# Shaping a nanobody against a cyanobacterial TPR protein

The target is a TPR repeat-containing protein from Cyanophyceae, or possibly one domain of it. Its binding site spans several helices and two loops, offering both hydrophobic side chains and exposed backbone.

Target sequence: MKYQTISEMENLIAAFNNCTLPRCKWHHVAHLTVALWYLSQYKEQEAISRLRQGIQQYNAAMGIKTTKDGGYHETMTLFWIQIVHHYLLAAVARNSLLEFANGLIQTYGDKNLPLKYYSRDLLMSWEARSNWIEPDLKPLDI

Starting nanobody sequence: QVQLVESGGGLVQAGGSLRLSCAASGSSYNSFVVGWYRQAPGKQRELVAAIDLDEITKYADSVKGRFTLSRDNAKNTVYLQMNSLKPEDTAVYYCNVKAADEYWGQGTQVTVSS

Folding the sequences together gives this model.
């Protein structure tokens, strides 16, 4: 997937923020896009706070409940925020926010990346869903 | 809509110091990465230093330990302190701002004489 214009990104971000983005469009690429936008606007700790609140508000509006198998996931959320935050300076050769977003999707479009660092059993635990848990397979060296 | 005003370039002897400033003006904008690039005659433009919102910095290997990038958000200004200057630092230095779009300054000449 590739954004053609900054307006495509802005429309998706606005729809997420006002809780009108359809659930079928709230996929991995959309998660990355929203994380990138918040990290482009706020320091990391404020971006985390706003994203945590925004995802929980979106889930409530869509009737998505947090269970062992789905809904909000703290460890996964913070994992991907760290990836995107590191990416911003690693990709400093990119010109515009649109180019940063398309490069992020090309590099990190595989939603299964956390499985290189976490066992499935750990990621499926209530502990990982409720709190940040350090990787059990391989340290996150970024 | 964003204007970048560079200052602080000039002629300096090897071993000397200069401080470049890049002040942003115009409509409000959120810059998530600000930095400096340079271009010497006959060479490609290269990254010198970049700084993000959390003040994490990235430097070219050739300037590490000699150059320091900082930002003053209250003044919408980014500074490049250049110490221990060498003749090979001679170049036009360009301020660069990354926001929704990318913006460049017009460039300021730095000349380091032996």
């Amino acid at each position: 997937m590739k954004y053609q214009t900054i307006s495509e990104m802005e429309n998706l971000i606005a729809a997420f923020n006002n809780c009108t983005l359809p659930r079928c469009k709230w996929h991995h690429v959309a998660h990355l896009t929203v994380a990138l936008w918040y990290l482009s606007q706020y320091k990391e700790q404020e971006a985390i706070s706003r994203l945590r609140q925004g995802i929980q508000q979106y889930n409530a509006a869509m009737g998505i409940k947090t269970t062992k198998d789905g809904g909000y996931h703290e460890t996964m959320t913070l994992f991907w925020i760290q990836i995107v935050h590191h990416y911003l300076l690693a990709a400093v050769a990119r010109n515009s926010l649109l180019e940063f977003a398309n490069g992020l999707i090309q590099t990190y479009g595989d939603k299964n990346l956390p499985l290189k660092y976490y066992s499935r059993d750990l990621l499926m635990s209530w502990e990982a869903r409720s709190n940040w848990i350090e990787p059990d397979l391989k340290p996150l060296d970024i | 809509q964003v204007q970048l005003v560079e200052s602080g370039g000039g002629l300096v002897q090897a071993g000397g110091s200069l401080r470049l400033s890049c002040a942003a003006s115009g409509s409000s904008y959120n810059s998530f990465v600000v930095g400096w690039y340079r271009q010497a005659p006959g060479k490609q433009r290269e990254l010198v230093a970049a700084i993000d919102l959390d003040e994490i910095t990235k430097y070219a290997d050739s300037v590490k330990g000699r150059f320091t990038l900082s930002r003053d958000n209250a003044k919408n200004t980014v500074y490049l302190q250049m110490n221990s200057l060498k003749p090979e630092d001679t170049a036009v230095y360009y301020c660069n701002v990354k926001a929704a779009d990318e913006y460049w300054g017009q460039g300021t000449q730095v000349t380091v004489s032996s």

Numbering is sequential along each chain and follows no antibody scheme. All structures here are predicted, and the binding outcomes are computed from them rather than measured. Each step alters the baseline, the best design so far, and only improvements are carried forward.

## 1. L53F

The binder's L53, in CDR2, rests against target Y42. The change under evaluation is L53F, and the resulting nanobody is predicted to bind far more loosely than the baseline. No reliable complex emerges, perhaps because a rigid ring fits poorly where leucine sits.

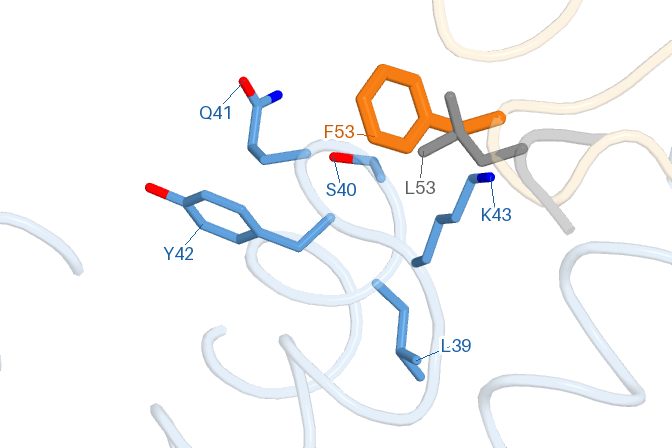
L53F is shown with the old side chain in gray, the new one in orange and target residues, including Q41, Y42 and K43, in blue. In every panel, a dashed line is a polar contact in that particular model; the description keeps to bonds found in a majority of the models.

## 2. V34M

The binder's V34, in CDR1, has no lasting contact with the target. Here is what V34M does: it raises predicted affinity, and the variant becomes the baseline.

Methionine makes no steady contact either. However, binder Y29 gains a hydrogen bond to target E10, and binder N30 moves its bond from the side chain of target Q41 to the backbone. The benefit may come from repositioning CDR1.

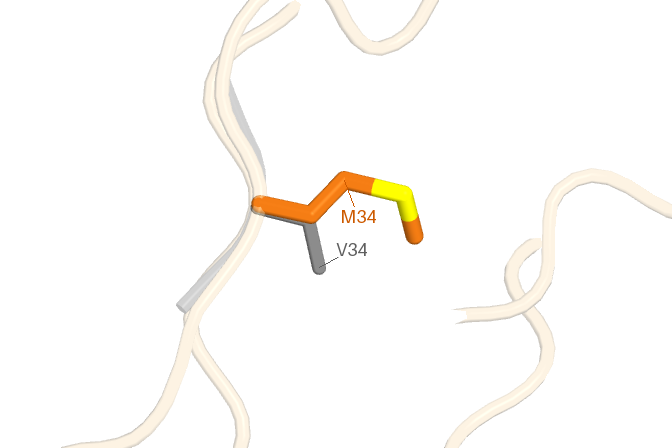
V34M is shown with no target residue near enough to draw.

## 3. N30P+D52L

In CDR1, N30 hydrogen-bonds to target Q41, while D52 in CDR2 bonds to target H85 and touches L89. With N30P+D52L installed, the binder is expected to prove about equivalent, so the baseline stands.

Both new residues keep these neighbors without the hydrogen bonds. Binder V33 and I56 leave target L89, and binder D54 loses its backbone bond to target E44, whose like charge is now close. Added nonpolar contact may offset these costs.

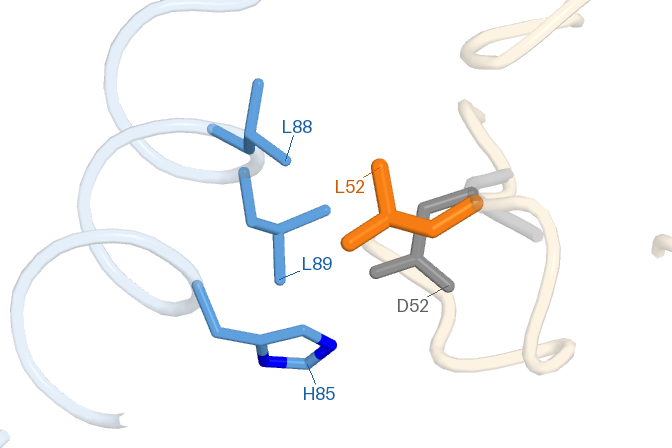
D52L is shown beside target H85, L88 and L89.

## 4. E102A

In CDR3, E102 lies against target N95, and their backbones share a hydrogen bond. E102A is evaluated, and the result is a far looser binder in the prediction.

Alanine still touches target N95, but the backbone bond disappears, as do some contacts of binder D54 and K58. The side chain may help hold the main chain in position for pairing.

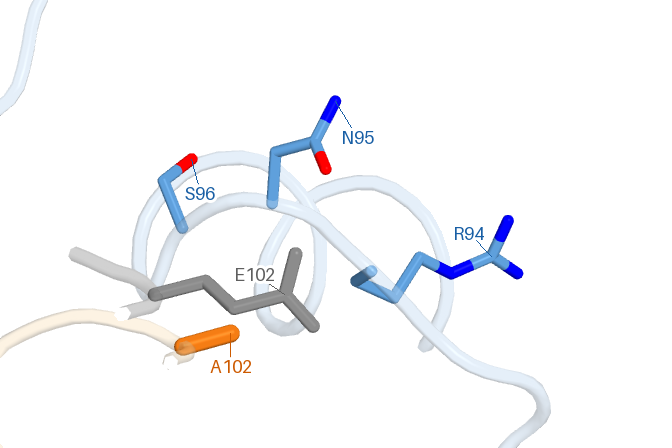
E102A is shown beside target R94, N95 and S96.

## 5. L53I+K98W

Binder L53 touches target Q41 and Y42. In CDR3, K98 bonds to the target backbone at V92 and R94 and lies against V92 and F100. Together, L53I+K98W sharply lower predicted affinity.

No convincing docking remains. Tryptophan probably cannot copy lysine's reach to the backbone carbonyls, although the isoleucine may also contribute.

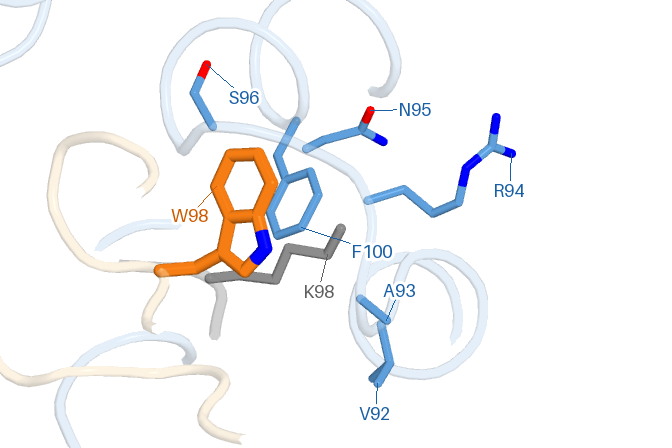
K98W is shown with target V92 through S96 and F100.

## 6. Y29I+K98F

Binder Y29 bonds to target E10 and touches L97, while binder K98 holds the target backbone at V92 and R94. With Y29I+K98F installed, the binder is expected to prove far inferior.

Its placement becomes uncertain. Neither new side chain can form hydrogen bonds, a plausible cause, but their effects cannot be separated.

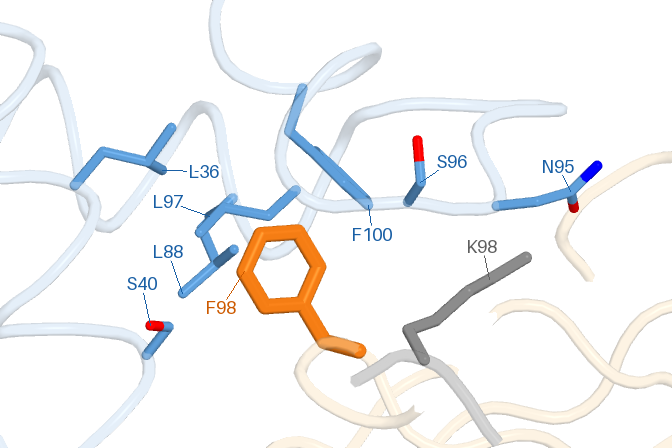
K98F is shown with target residues including N95, L97 and F100.

## 7. V33I+D54N

In CDR1, V33 touches target L89. In CDR2, D54 nestles among target K43, E44 and H85, bonding to H85 and the E44 backbone. The pair evaluated is V33I+D54N, and the variant is predicted to bind about as tightly as the baseline, which stays.

Asparagine preserves the aspartate's contacts, and isoleucine also reaches target V92 and F100. Binder K58 loses its bond to the target L89 backbone, possibly cancelling that gain.

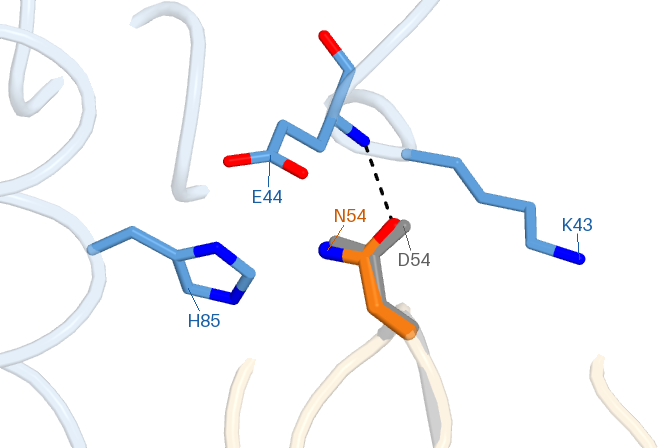
D54N is shown beside target K43, E44 and H85.

## 8. D52N+D54N

The binder's D52 and D54 both hydrogen-bond to target H85. Here is what D52N+D54N does: it greatly lowers computed affinity.

The complex is no longer modelled reliably. Steps 3 and 7 each tolerate losing one aspartate, which suggests that this patch needs at least one negative charge. A specific problem with D52N remains possible.

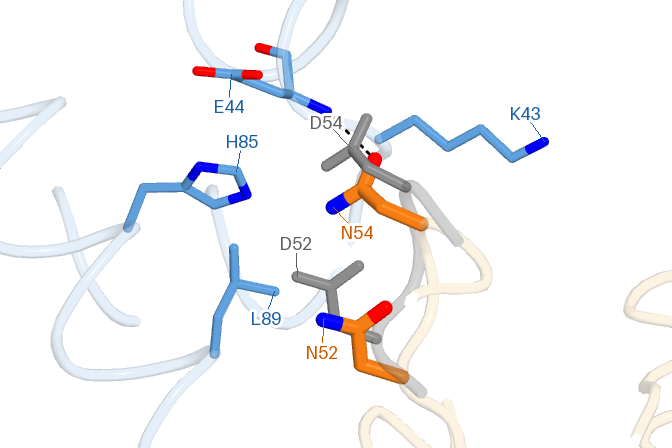
D52N+D54N is shown with target K43, E44, H85 and L89.

## 9. A99S+E102P

In CDR3, A99 grazes target L97, and E102 pairs with the backbone of target N95. With A99S+E102P in place, the binder is predicted to be far inferior.

Serine only brushes target S40 and L97, and proline loses steady contact. The nanobody shifts, its Y37 gaining target A91 and A93 while CDR1 loses hydrogen bonds. Proline, which restricts the backbone and lacks an amide hydrogen, is the likelier cause.

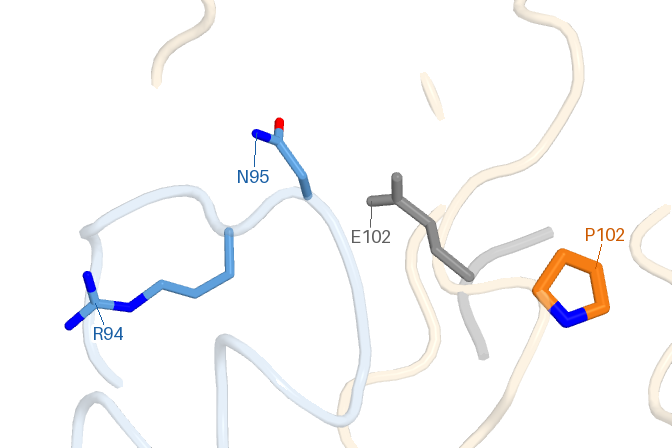
E102P is shown near target R94 and N95.

## 10. K58W

In CDR2, K58 donates a hydrogen bond to the backbone of target L89. When K58W is evaluated, the modelled binder is far looser than the baseline. It finds no dependable position, suggesting that a bulky ring cannot stand in for slender, charged lysine here.

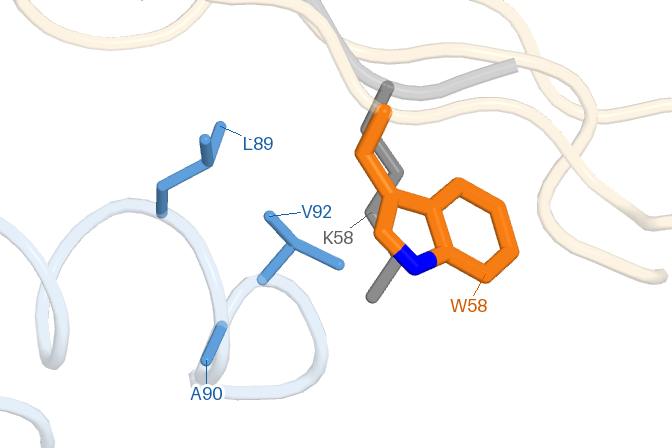
K58W is shown beside target L89, A90 and V92.

## 11. Y29S+F32L

Binder Y29 contacts target E10 and L97, and binder F32 sits among target S40, L88, L97 and F100. The effect of Y29S+F32L is a steep fall in predicted affinity.

No clear binding arrangement survives. Removing both CDR1 rings probably leaves hydrophobic surface poorly covered, though neither change is isolated.

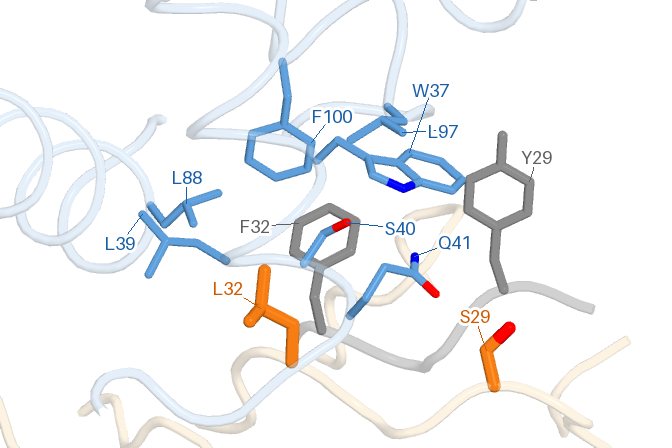
Y29S+F32L is shown with target residues including W37, S40, L88, L97 and F100.

## 12. T57L+K58W

Binder T57 skims target L89, whose backbone accepts a bond from binder K58. With T57L+K58W installed, the binder is expected to prove far inferior. Again the docking is uncertain. K58W alone does this in step 10, and leucine offers no rescue.

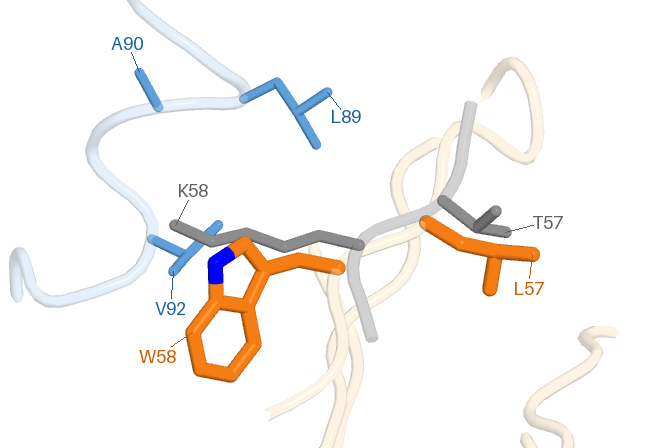
T57L+K58W is shown beside target L89, A90 and V92.

## 13. D54Q+K58V

Binder D54 bonds to target E44 and H85, and binder K58 to target L89. Evaluating D54Q+K58V gives a binder predicted to be far looser than the baseline.

There is no trustworthy complex to inspect. Glutamine may be too long for its niche, and valine cannot supply lysine's hydrogen bond, so either could be responsible.

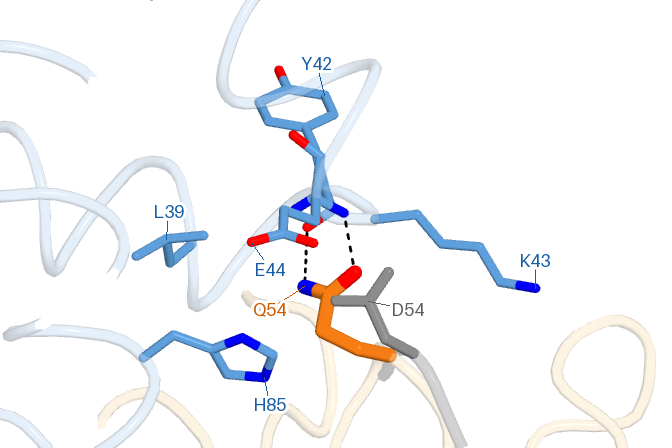
D54Q is shown with target residues including K43, E44 and H85.

## 14. V33F+D52Y

Binder V33 and D52 both touch target L89, and the aspartate also bonds to target H85. Here is what V33F+D52Y does: it lowers predicted affinity.

Phenylalanine meets target V92 instead, and tyrosine bonds to the target L89 backbone in place of H85. Binder F32, D54 and K98 each lose contact with part of the site, suggesting that the larger rings displace their neighbors.

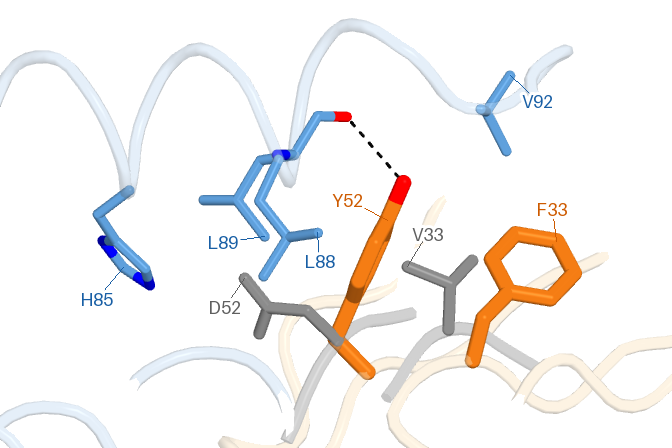
V33F+D52Y is shown with target H85, L88, L89 and V92.

## 15. F32L+I56Y

Binder F32 occupies the patch around target L97 and F100, while I56 in CDR2 leans on target L89. Carrying F32L+I56Y, the binder is predicted to be far inferior.

It cannot be placed with confidence. F32L also appears in step 11, which points toward a need for the ring, but tyrosine could equally crowd target L89.

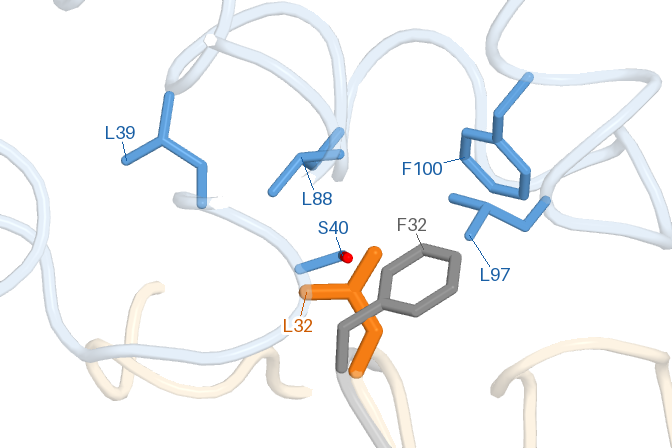
F32L, laid onto the baseline's pose, is shown with target L39, S40, L88, L97 and F100.

## 16. A100I+E102S

In CDR3, A100 and E102 pair backbone to backbone with target L97 and N95, respectively. The pair evaluated is A100I+E102S, and the resulting binder is predicted to be tighter, becoming the baseline.

Both pairings persist, and serine adds a bond to the target N95 backbone, while binder L53 leaves target Q41. The added bond or isoleucine's larger nonpolar surface could explain the gain. Glutamate's charge appears dispensable in this combination.

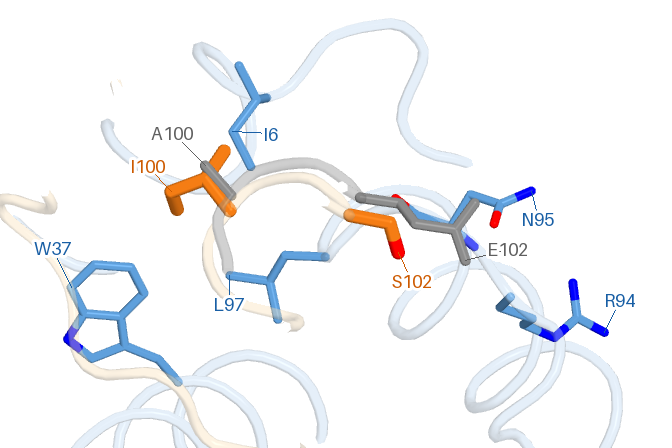
A100I+E102S is shown with target I6, W37, R94, N95 and L97.

## 17. N30P+D101E

Binder N30 bonds to the target Q41 backbone, and D101 in CDR3 only brushes target N95 and S96. Together, N30P+D101E raise predicted affinity, and both changes are kept.

Proline rests on target Q41, glutamate stays peripheral, and binder I100 now reaches target W37. Binder F32 and D52 lose contact with target L88 and L89, respectively, and the serine's added bond disappears. Proline may stiffen CDR1, but it brings no net gain in step 3, and the contacts do not settle which change helps.

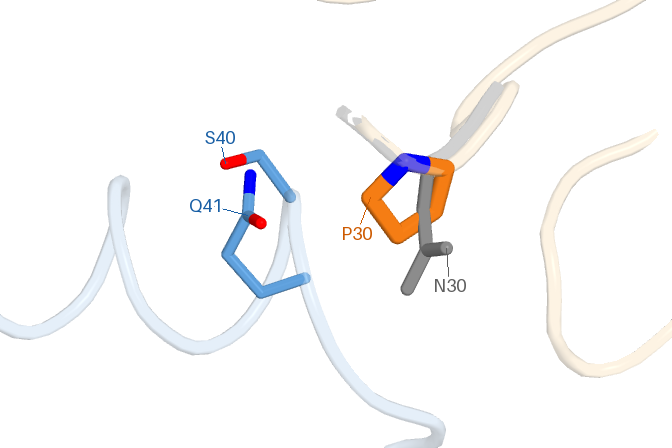
N30P is shown beside target S40 and Q41.

## What this target wants from a binder

The best design carries N30P+V34M+A100I+D101E+E102S. It is predicted to bind far better than the starting nanobody, through a confidently modelled interface.

Final sequence: QVQLVESGGGLVQAGGSLRLSCAASGSSYPSFVMGWYRQAPGKQRELVAAIDLDEITKYADSVKGRFTLSRDNAKNTVYLQMNSLKPEDTAVYYCNVKAIESYWGQGTQVTVSS

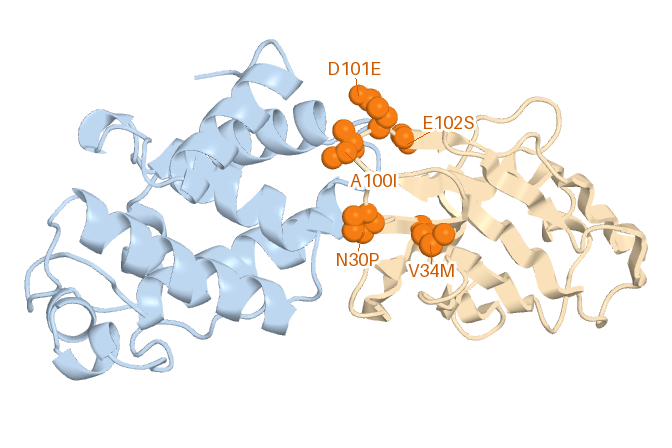
The whole final complex is shown with the target in pale blue, the binder in pale orange and the changed side chains as orange spheres.

The predictions favor a hydrophobic center flanked by hydrogen bonds. The binder's aromatic F32 covers target L97 and F100, while its aliphatic V33 and I56 meet target L89. Binder Y29 and L53 lie against target W37 and Y42. Binder D52 and D54 engage target H85, and at least one should probably stay acidic.

The target's backbone supplies much of the rest. The predictions favor lysines at binder positions 58 and 98 to reach its carbonyls, and a CDR3 that pairs with target N95 and L97, here using nonpolar I100 and small, polar S102. They also favor methionine at binder position 34, outside the contact surface.

They disfavor bulky rings at binder positions 53 and 58, and alanine at 102. On the weaker evidence of paired changes, they also argue against aromatics at 98, proline at 102, and removing the CDR1 rings at 29 and 32.